Side-chain replacements in a minibinder against dynein light chain

An exposed leucine, with a methionine one helical turn away, marks the binding site on the target, dynein light chain from Oligohymenophorea. Beside this hydrophobic patch lie acidic side chains and a strand whose backbone is open to hydrogen bonding. All structures and binding outcomes here come from computational prediction, and none is measured.

Target sequence: MEQEKAVTDMDINELRKLMIGKAIINSSDMQGDLLQEAQDVIQSGIENNSAPVLNIEAACKYIKENLDKKFGPTWQCIIGEGYAYDVTVQNNTLLFMFYNGNLAVLIFKS

Starting binder, 64 residues: SNEELQFYYRAFIFLLQKLKEKGIITEEERKEAKKAFEEAAKNYDEEKIRSLVRKALEILRKNQ

A model of the two together, with the target as the first chain:
């Protein structure tokens, strides 16, 4: 291990591998069980819509519909590889996270 | 590049999250480290960004 050198290709590959199947919370005001339950819904939505290739539109629909069912309407879901947002949301309903290191997922109630 | 910066940002936030979960850093230290990355990114300080990521990765490796 080279502590004095720049991040190597091996370090980058290790980081990519570590992030597979993982949620990385960028920002959230969710409280209690909602934060974990929302992450679980997002993971399920992405994983259930990944074969043979990821269908982002289907993942968004899955996530929104399941959040609406579990926690009441009206949830919004946005997925992309990179974007900025400025939204007005109900208090305690926003989660912006990354999944698999490459998917940016924004959910909130409007 | 912006794609490269986004990768390092996500990796760094991931590493901080892991270090916090393991009790190696406090929530305050996690927030301070995130802010340090954001300041380095604002200043286009590529060397500092890479150093932050490397340090966090090495701390995680030592504590696995």
């Amino acid at each position: 291990m080279e502590q004095e050198k720049a991040v190597t290709d091996m370090d980058i590959n290790e980081l990519r591998k570590l992030m597979i199947g993982k949620a990385i919370i960028n920002s959230s005001d969710m409280q209690g069980d909602l934060l974990q339950e929302a992450q679980d819904v997002i993971q399920s939505g992405i994983e259930n819509n990944s074969a043979p290739v990821l269908n982002i539109e289907a993942a968004c629909k899955y996530i929104k519909e399941n959040l609406d069912k579990k926690f009441g309407p009206t949830w919004q879901c946005i997925i992309g590889e990179g974007y900025a947002y400025d939204v007005t949301v109900q208090n305690n309903t926003l989660l912006f996270m990354f999944y698999n290191g490459n998917l940016a997922v924004l959910i909130f109630k409007s | 590049s912006n794609e490269e910066l986004q990768f390092y940002y996500r990796a760094f936030i991931f590493l901080l999250q892991k270090l916090k979960e393991k009790g190696i850093i406090t929530e305050e230290e996690r927030k301070e480290a995130k802010k340090a990355f954001e300041e380095a990114a604002k200043n286009y300080d590529e060397e500092k960004i890479r150093s932050l990521v490397r340090k966090a990765l090495e701390i995680l490796r030592k504590n696995q």

The binder's first helix lies against the target's Leu15, Met19 and Ile24. Its second helix reaches target Asn26, and its third faces the N-terminal loop, Asp11 and Glu14. Each variant is made from the running best, initially this design, and compared with it.

Variant 1. The replacement is Arg54 to Glu in the third helix, where the arginine rests on target Lys5 and hydrogen-bonds to its backbone. Computed binding goes down. No reliable pose emerges, but an acid here may be repelled by the target's nearby Glu4 and Asp11.

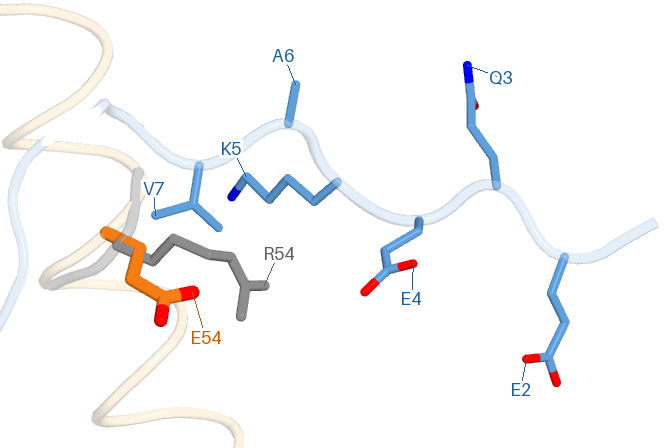
Arg54 to Glu, with the old side chain gray, the new one orange and target residues, including Glu4, Lys5 and Ala6, blue. In every panel, a dashed line is a polar contact in that particular model; the text follows the consensus of the predictions, so the two can differ.

Variant 2. Arg10 to Leu is paired with Arg61 to Leu. Arg10 lies on target Phe98 and hydrogen-bonds to the backbone of Glu81 and Asn102, while Arg61 forms salt bridges with target Asp11 and Glu14. The predicted effect is strongly negative, and the binder's placement becomes uncertain. Leucine can supply neither polar interaction, though either loss could be responsible.

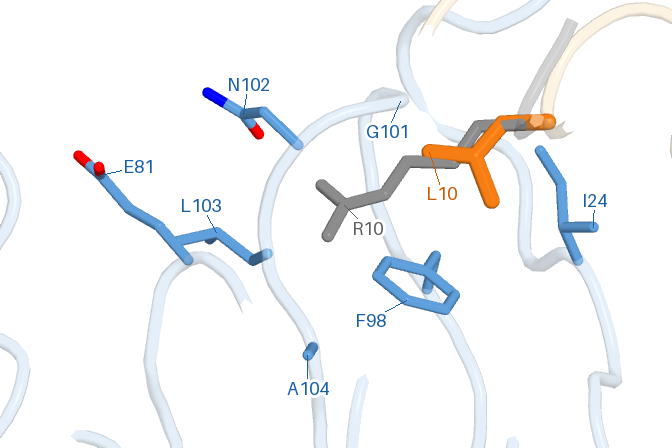
Arg10 to Leu beside target Glu81, Phe98 and Asn102.

Variant 3. Ala11 to Gly removes a first-helix methyl group that sits against target Leu15. The result is a poorer predicted binder. Glycine only grazes target Leu15 and Met19, and packing on target Val7 is lost. A small cavity and a more flexible helix are plausible causes.

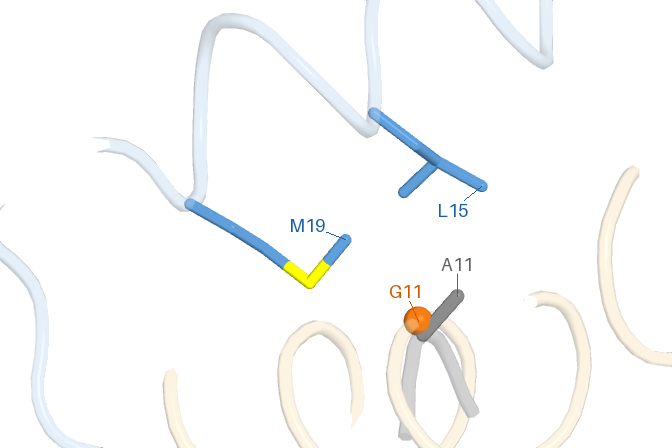
Ala11 to Gly beside target Leu15 and Met19.

Variant 4. Phe14 to Leu changes a first-helix residue nestled among target Leu18, Met19, Lys22 and Ile24. Computed binding goes up, and this becomes the running best. Leucine keeps the hydrophobic partners and releases Lys22. It probably fits the patch more comfortably than the ring, even though binder Lys18 now approaches the like-charged Lys22.

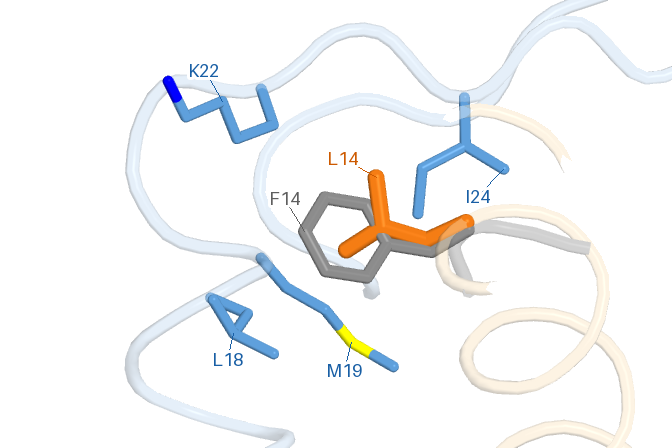
Phe14 to Leu among target Leu18, Met19, Lys22 and Ile24.

Variant 5. Glu58 to Asp shortens a third-helix acid with no consistent target contact. Predicted binding is essentially unchanged, and the replacement is not kept. Aspartate just brushes target Lys5, so the length of this peripheral acid seems to matter little.

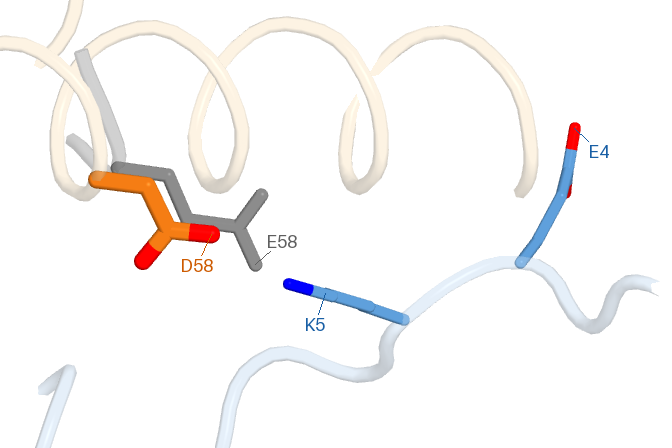
Glu58 to Asp near target Glu4 and Lys5.

Variant 6. Gln17 to Ile comes with Val53 to Phe. The glutamine hydrogen-bonds to the backbone of target Ala23 and Ile25, and the valine skims target Leu15. This variant is far inferior by the score and has no dependable pose. Isoleucine's side chain cannot hydrogen-bond and phenylalanine may crowd the interface, but the effects cannot be separated.

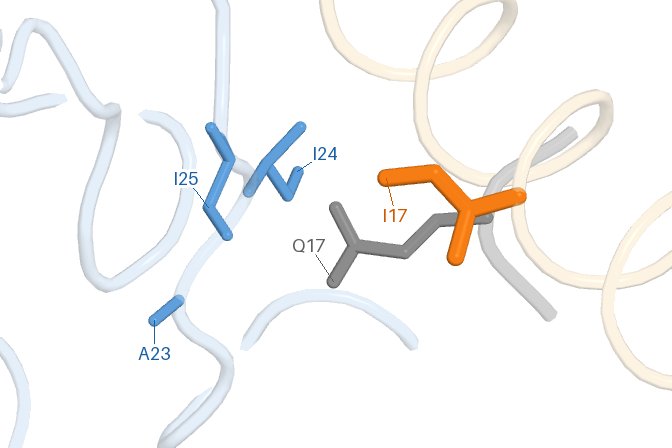
Gln17 to Ile beside target Ala23, Ile24 and Ile25.

Variant 7. Phe7 to Leu exchanges a first-helix ring that spans target Ile12, Leu15, Arg16 and Met19. The variant is expected to be a weaker binder. Leucine retains only Ile12 and Arg16, suggesting that this stretch of target helix needs the ring's breadth.

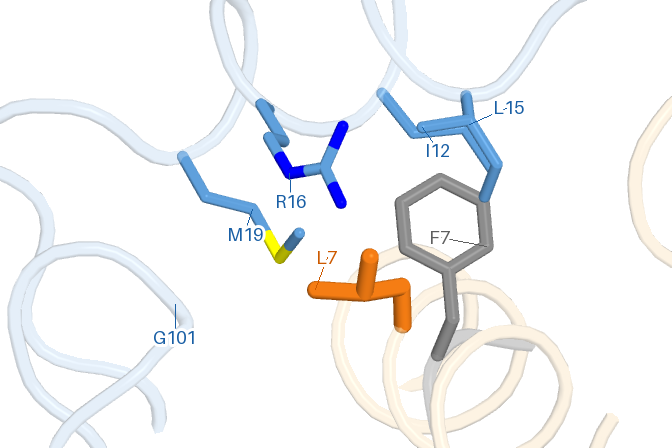
Phe7 to Leu against target Ile12, Leu15, Arg16 and Met19.

Variant 8. Tyr8 to Trp is combined with Lys34 to Tyr. Tyr8 leans on target Val7, and Lys34, in the second helix, hydrogen-bonds to the backbone of target Asn26. Computed binding falls sharply. The tryptophan meets target Ile12 instead, while the new tyrosine finds no lasting partner. The shifted packing, the lost bond or both may be at fault.

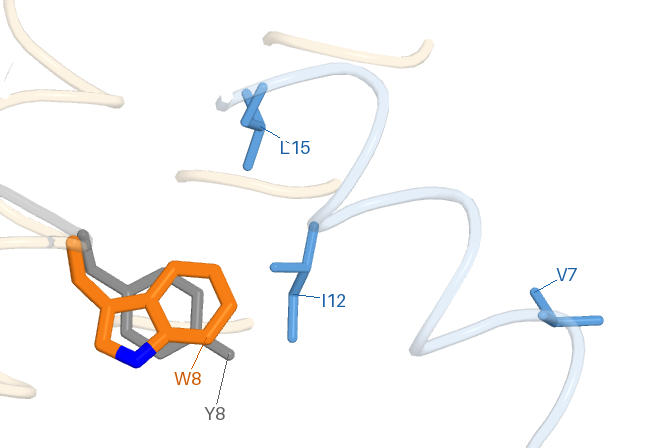
Tyr8 to Trp near target Val7, Ile12 and Leu15.

Variant 9. Leu15 to Phe enlarges the binder residue that touches the target's own Leu15. The predicted effect is large and negative. The ring moves to target Leu18, which binder Leu14 no longer reaches, and binder Tyr8 and Leu57 leave target Val7 and Asp11, respectively. The extra bulk appears to shift the binder on the site.

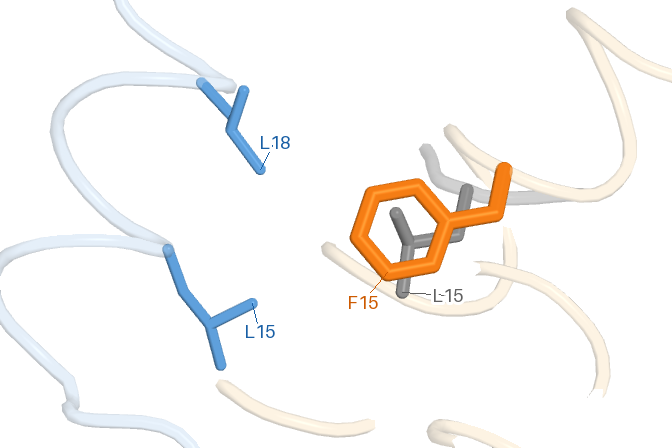
Binder Leu15 to Phe beside target Leu15 and Leu18.

Variant 10. Arg54 to His replaces a side chain that, in the running best, forms a salt bridge with target Glu4. Computed binding stays about level, and arginine is retained. Histidine settles against target Lys5. Together with the glutamate result, this suggests that avoiding negative charge here matters more than keeping the salt bridge.

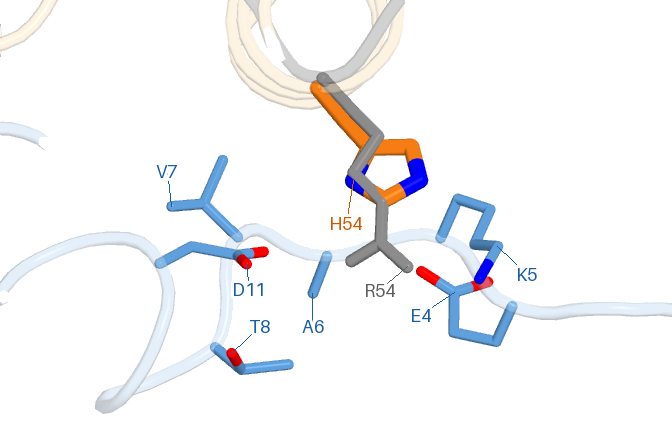
Arg54 to His near target Glu4, Lys5 and Asp11.

Variant 11. Leu14 to Pro alters the residue lying on target Leu18, Met19 and Ile24. This is a much poorer predicted binder, with no well-defined placement. Proline lacks a backbone amide hydrogen and probably distorts the main binding helix, besides giving up leucine's packing.

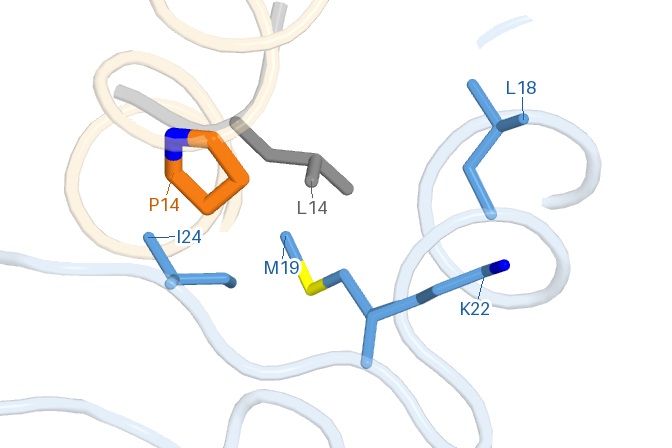
Leu14 to Pro, overlaid on the earlier design's pose, with target Leu18, Met19 and Ile24.

Variant 12. Phe7 to Trp accompanies Glu58 to Arg. Phe7 covers target Ile12, Leu15, Arg16 and Met19, whereas Glu58 has no regular partner. Predicted binding drops steeply, leaving the pose unresolved. An oversized ring at position 7 is a plausible cause, but the charge reversal may also contribute.

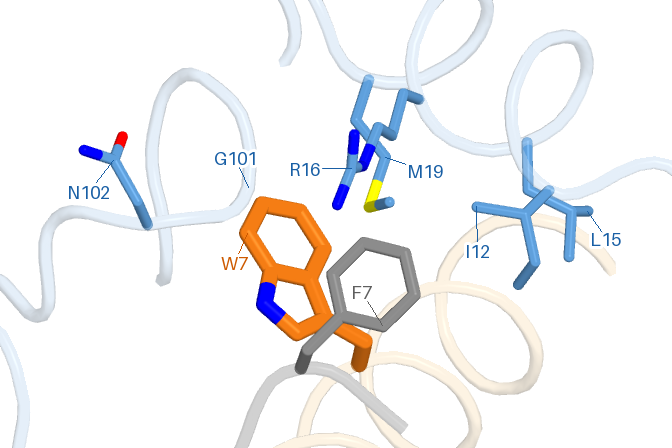
Phe7 to Trp against target Ile12, Leu15, Arg16 and Met19.

Variant 13. Gln17 to Tyr swaps out the first-helix amide that bonds to the backbone of target Ala23 and Ile25. By the score, the variant is inferior. Tyrosine rests on Ile25 and bonds to its backbone but loses Ala23. Glutamine, with separate donor and acceptor groups, likely matches the strand better.

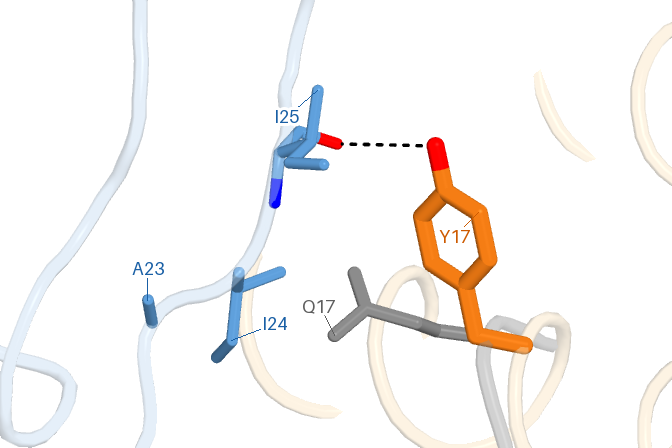
Gln17 to Tyr beside target Ala23, Ile24 and Ile25.

Variant 14. Tyr8 to Pro replaces the ring in contact with target Val7. A far weaker binder is expected, and no trustworthy complex is found. As at position 14, proline probably disrupts the first helix, so this says little about the ring itself.

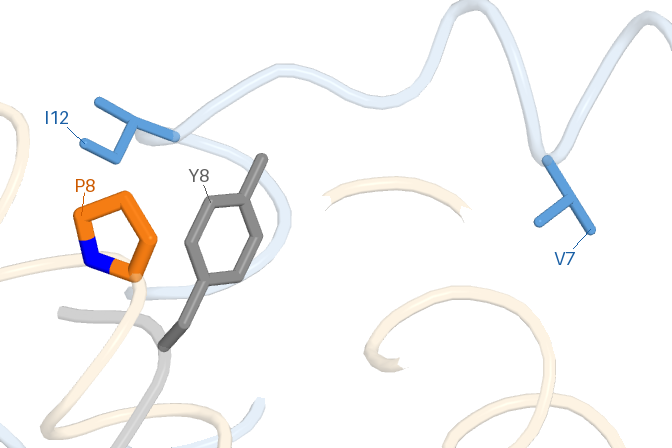
Tyr8 to Pro near target Val7 and Ile12.

Variant 15. Ile13 to Leu is made alongside Glu58 to Asp. Ile13 touches target Ile24, and Glu58 makes no persistent contact. The predicted effect is positive, and both replacements join Leu14 in the running best. Leu13 reaches target Asn26 and Phe98 as well as Ile24, while Asp58 stays unengaged. Since Asp58 alone made little difference, the gain probably comes from leucine, through its shape or its greater preference for helices.

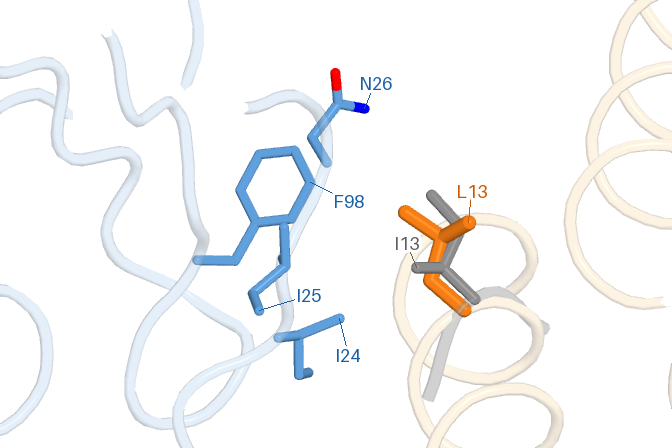
Ile13 to Leu beside target Ile24, Asn26 and Phe98.

Variant 16. Ala11 to Trp puts the largest side chain where a methyl meets target Leu15. Computed binding goes down markedly, and the binder cannot be placed with confidence. There is probably no room for the ring. Given the glycine result, the space seems sized for alanine.

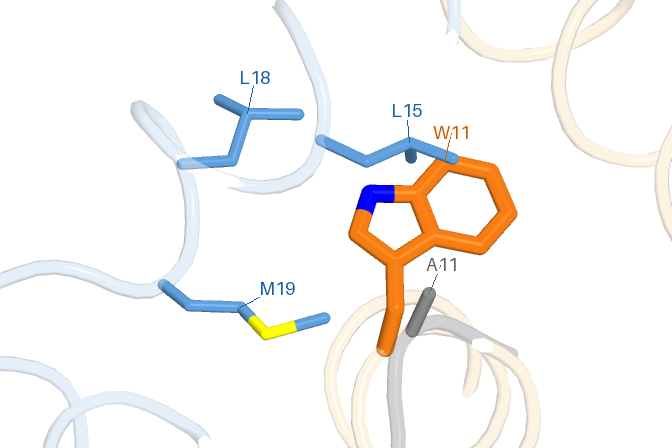
Ala11 to Trp, overlaid on the earlier design's pose, with target Leu15, Leu18 and Met19.

Variant 17. Lys34 to Arg changes the residue that donates a hydrogen bond to the backbone of target Asn26. The variant is superior by the score and becomes the running best. Arginine keeps that bond, while binder Tyr9 loses its bond to Asn26 and binder Leu13 leaves target Phe98. These contacts do not explain the gain.

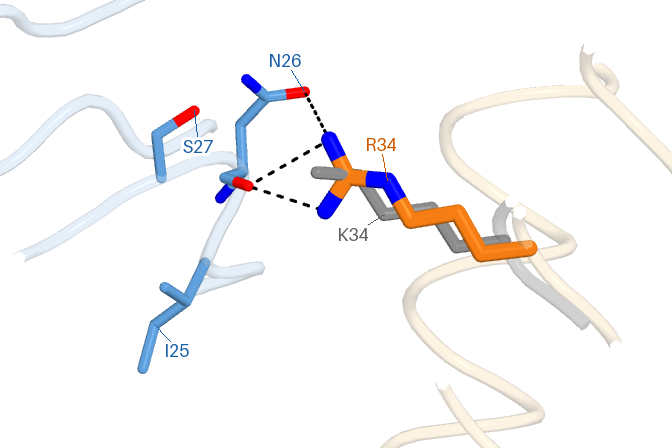
Lys34 to Arg beside target Ile25, Asn26 and Ser27.

The best design overall carries Ile13 to Leu, Phe14 to Leu, Lys34 to Arg and Glu58 to Asp. It is a far better predicted binder than the start, with a confidently modelled interface.

Final sequence: SNEELQFYYRAFLLLLQKLKEKGIITEEERKEARKAFEEAAKNYDEEKIRSLVRKALDILRKNQ

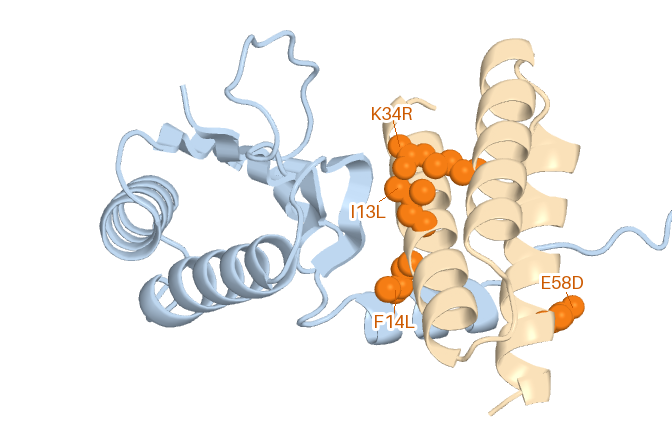
The final complex, with the target pale blue, the binder pale orange and side chains that differ from the start as orange spheres.

Against this target, the predictions favor an unbroken first helix with closely sized hydrophobic side chains. Phenylalanine at binder position 7 spans the target helix, alanine at 11 and leucine at 15 meet target Leu15, and leucines at 13 and 14 cover target Ile24, the latter also reaching Leu18 and Met19.

Around that core, they favor hydrogen bonds to the target backbone, from glutamine at 17 to Ala23 and Ile25 and from arginine at 34 to Asn26. Binder Arg10, also bonded to backbone, and Arg61, paired with target Asp11 and Glu14, appear worth keeping, although they are only tested together.

The predictions disfavor proline in the first helix, glycine at 11, large rings at 11 or 15, leucine at 7, tyrosine at 17 and an acid at 54.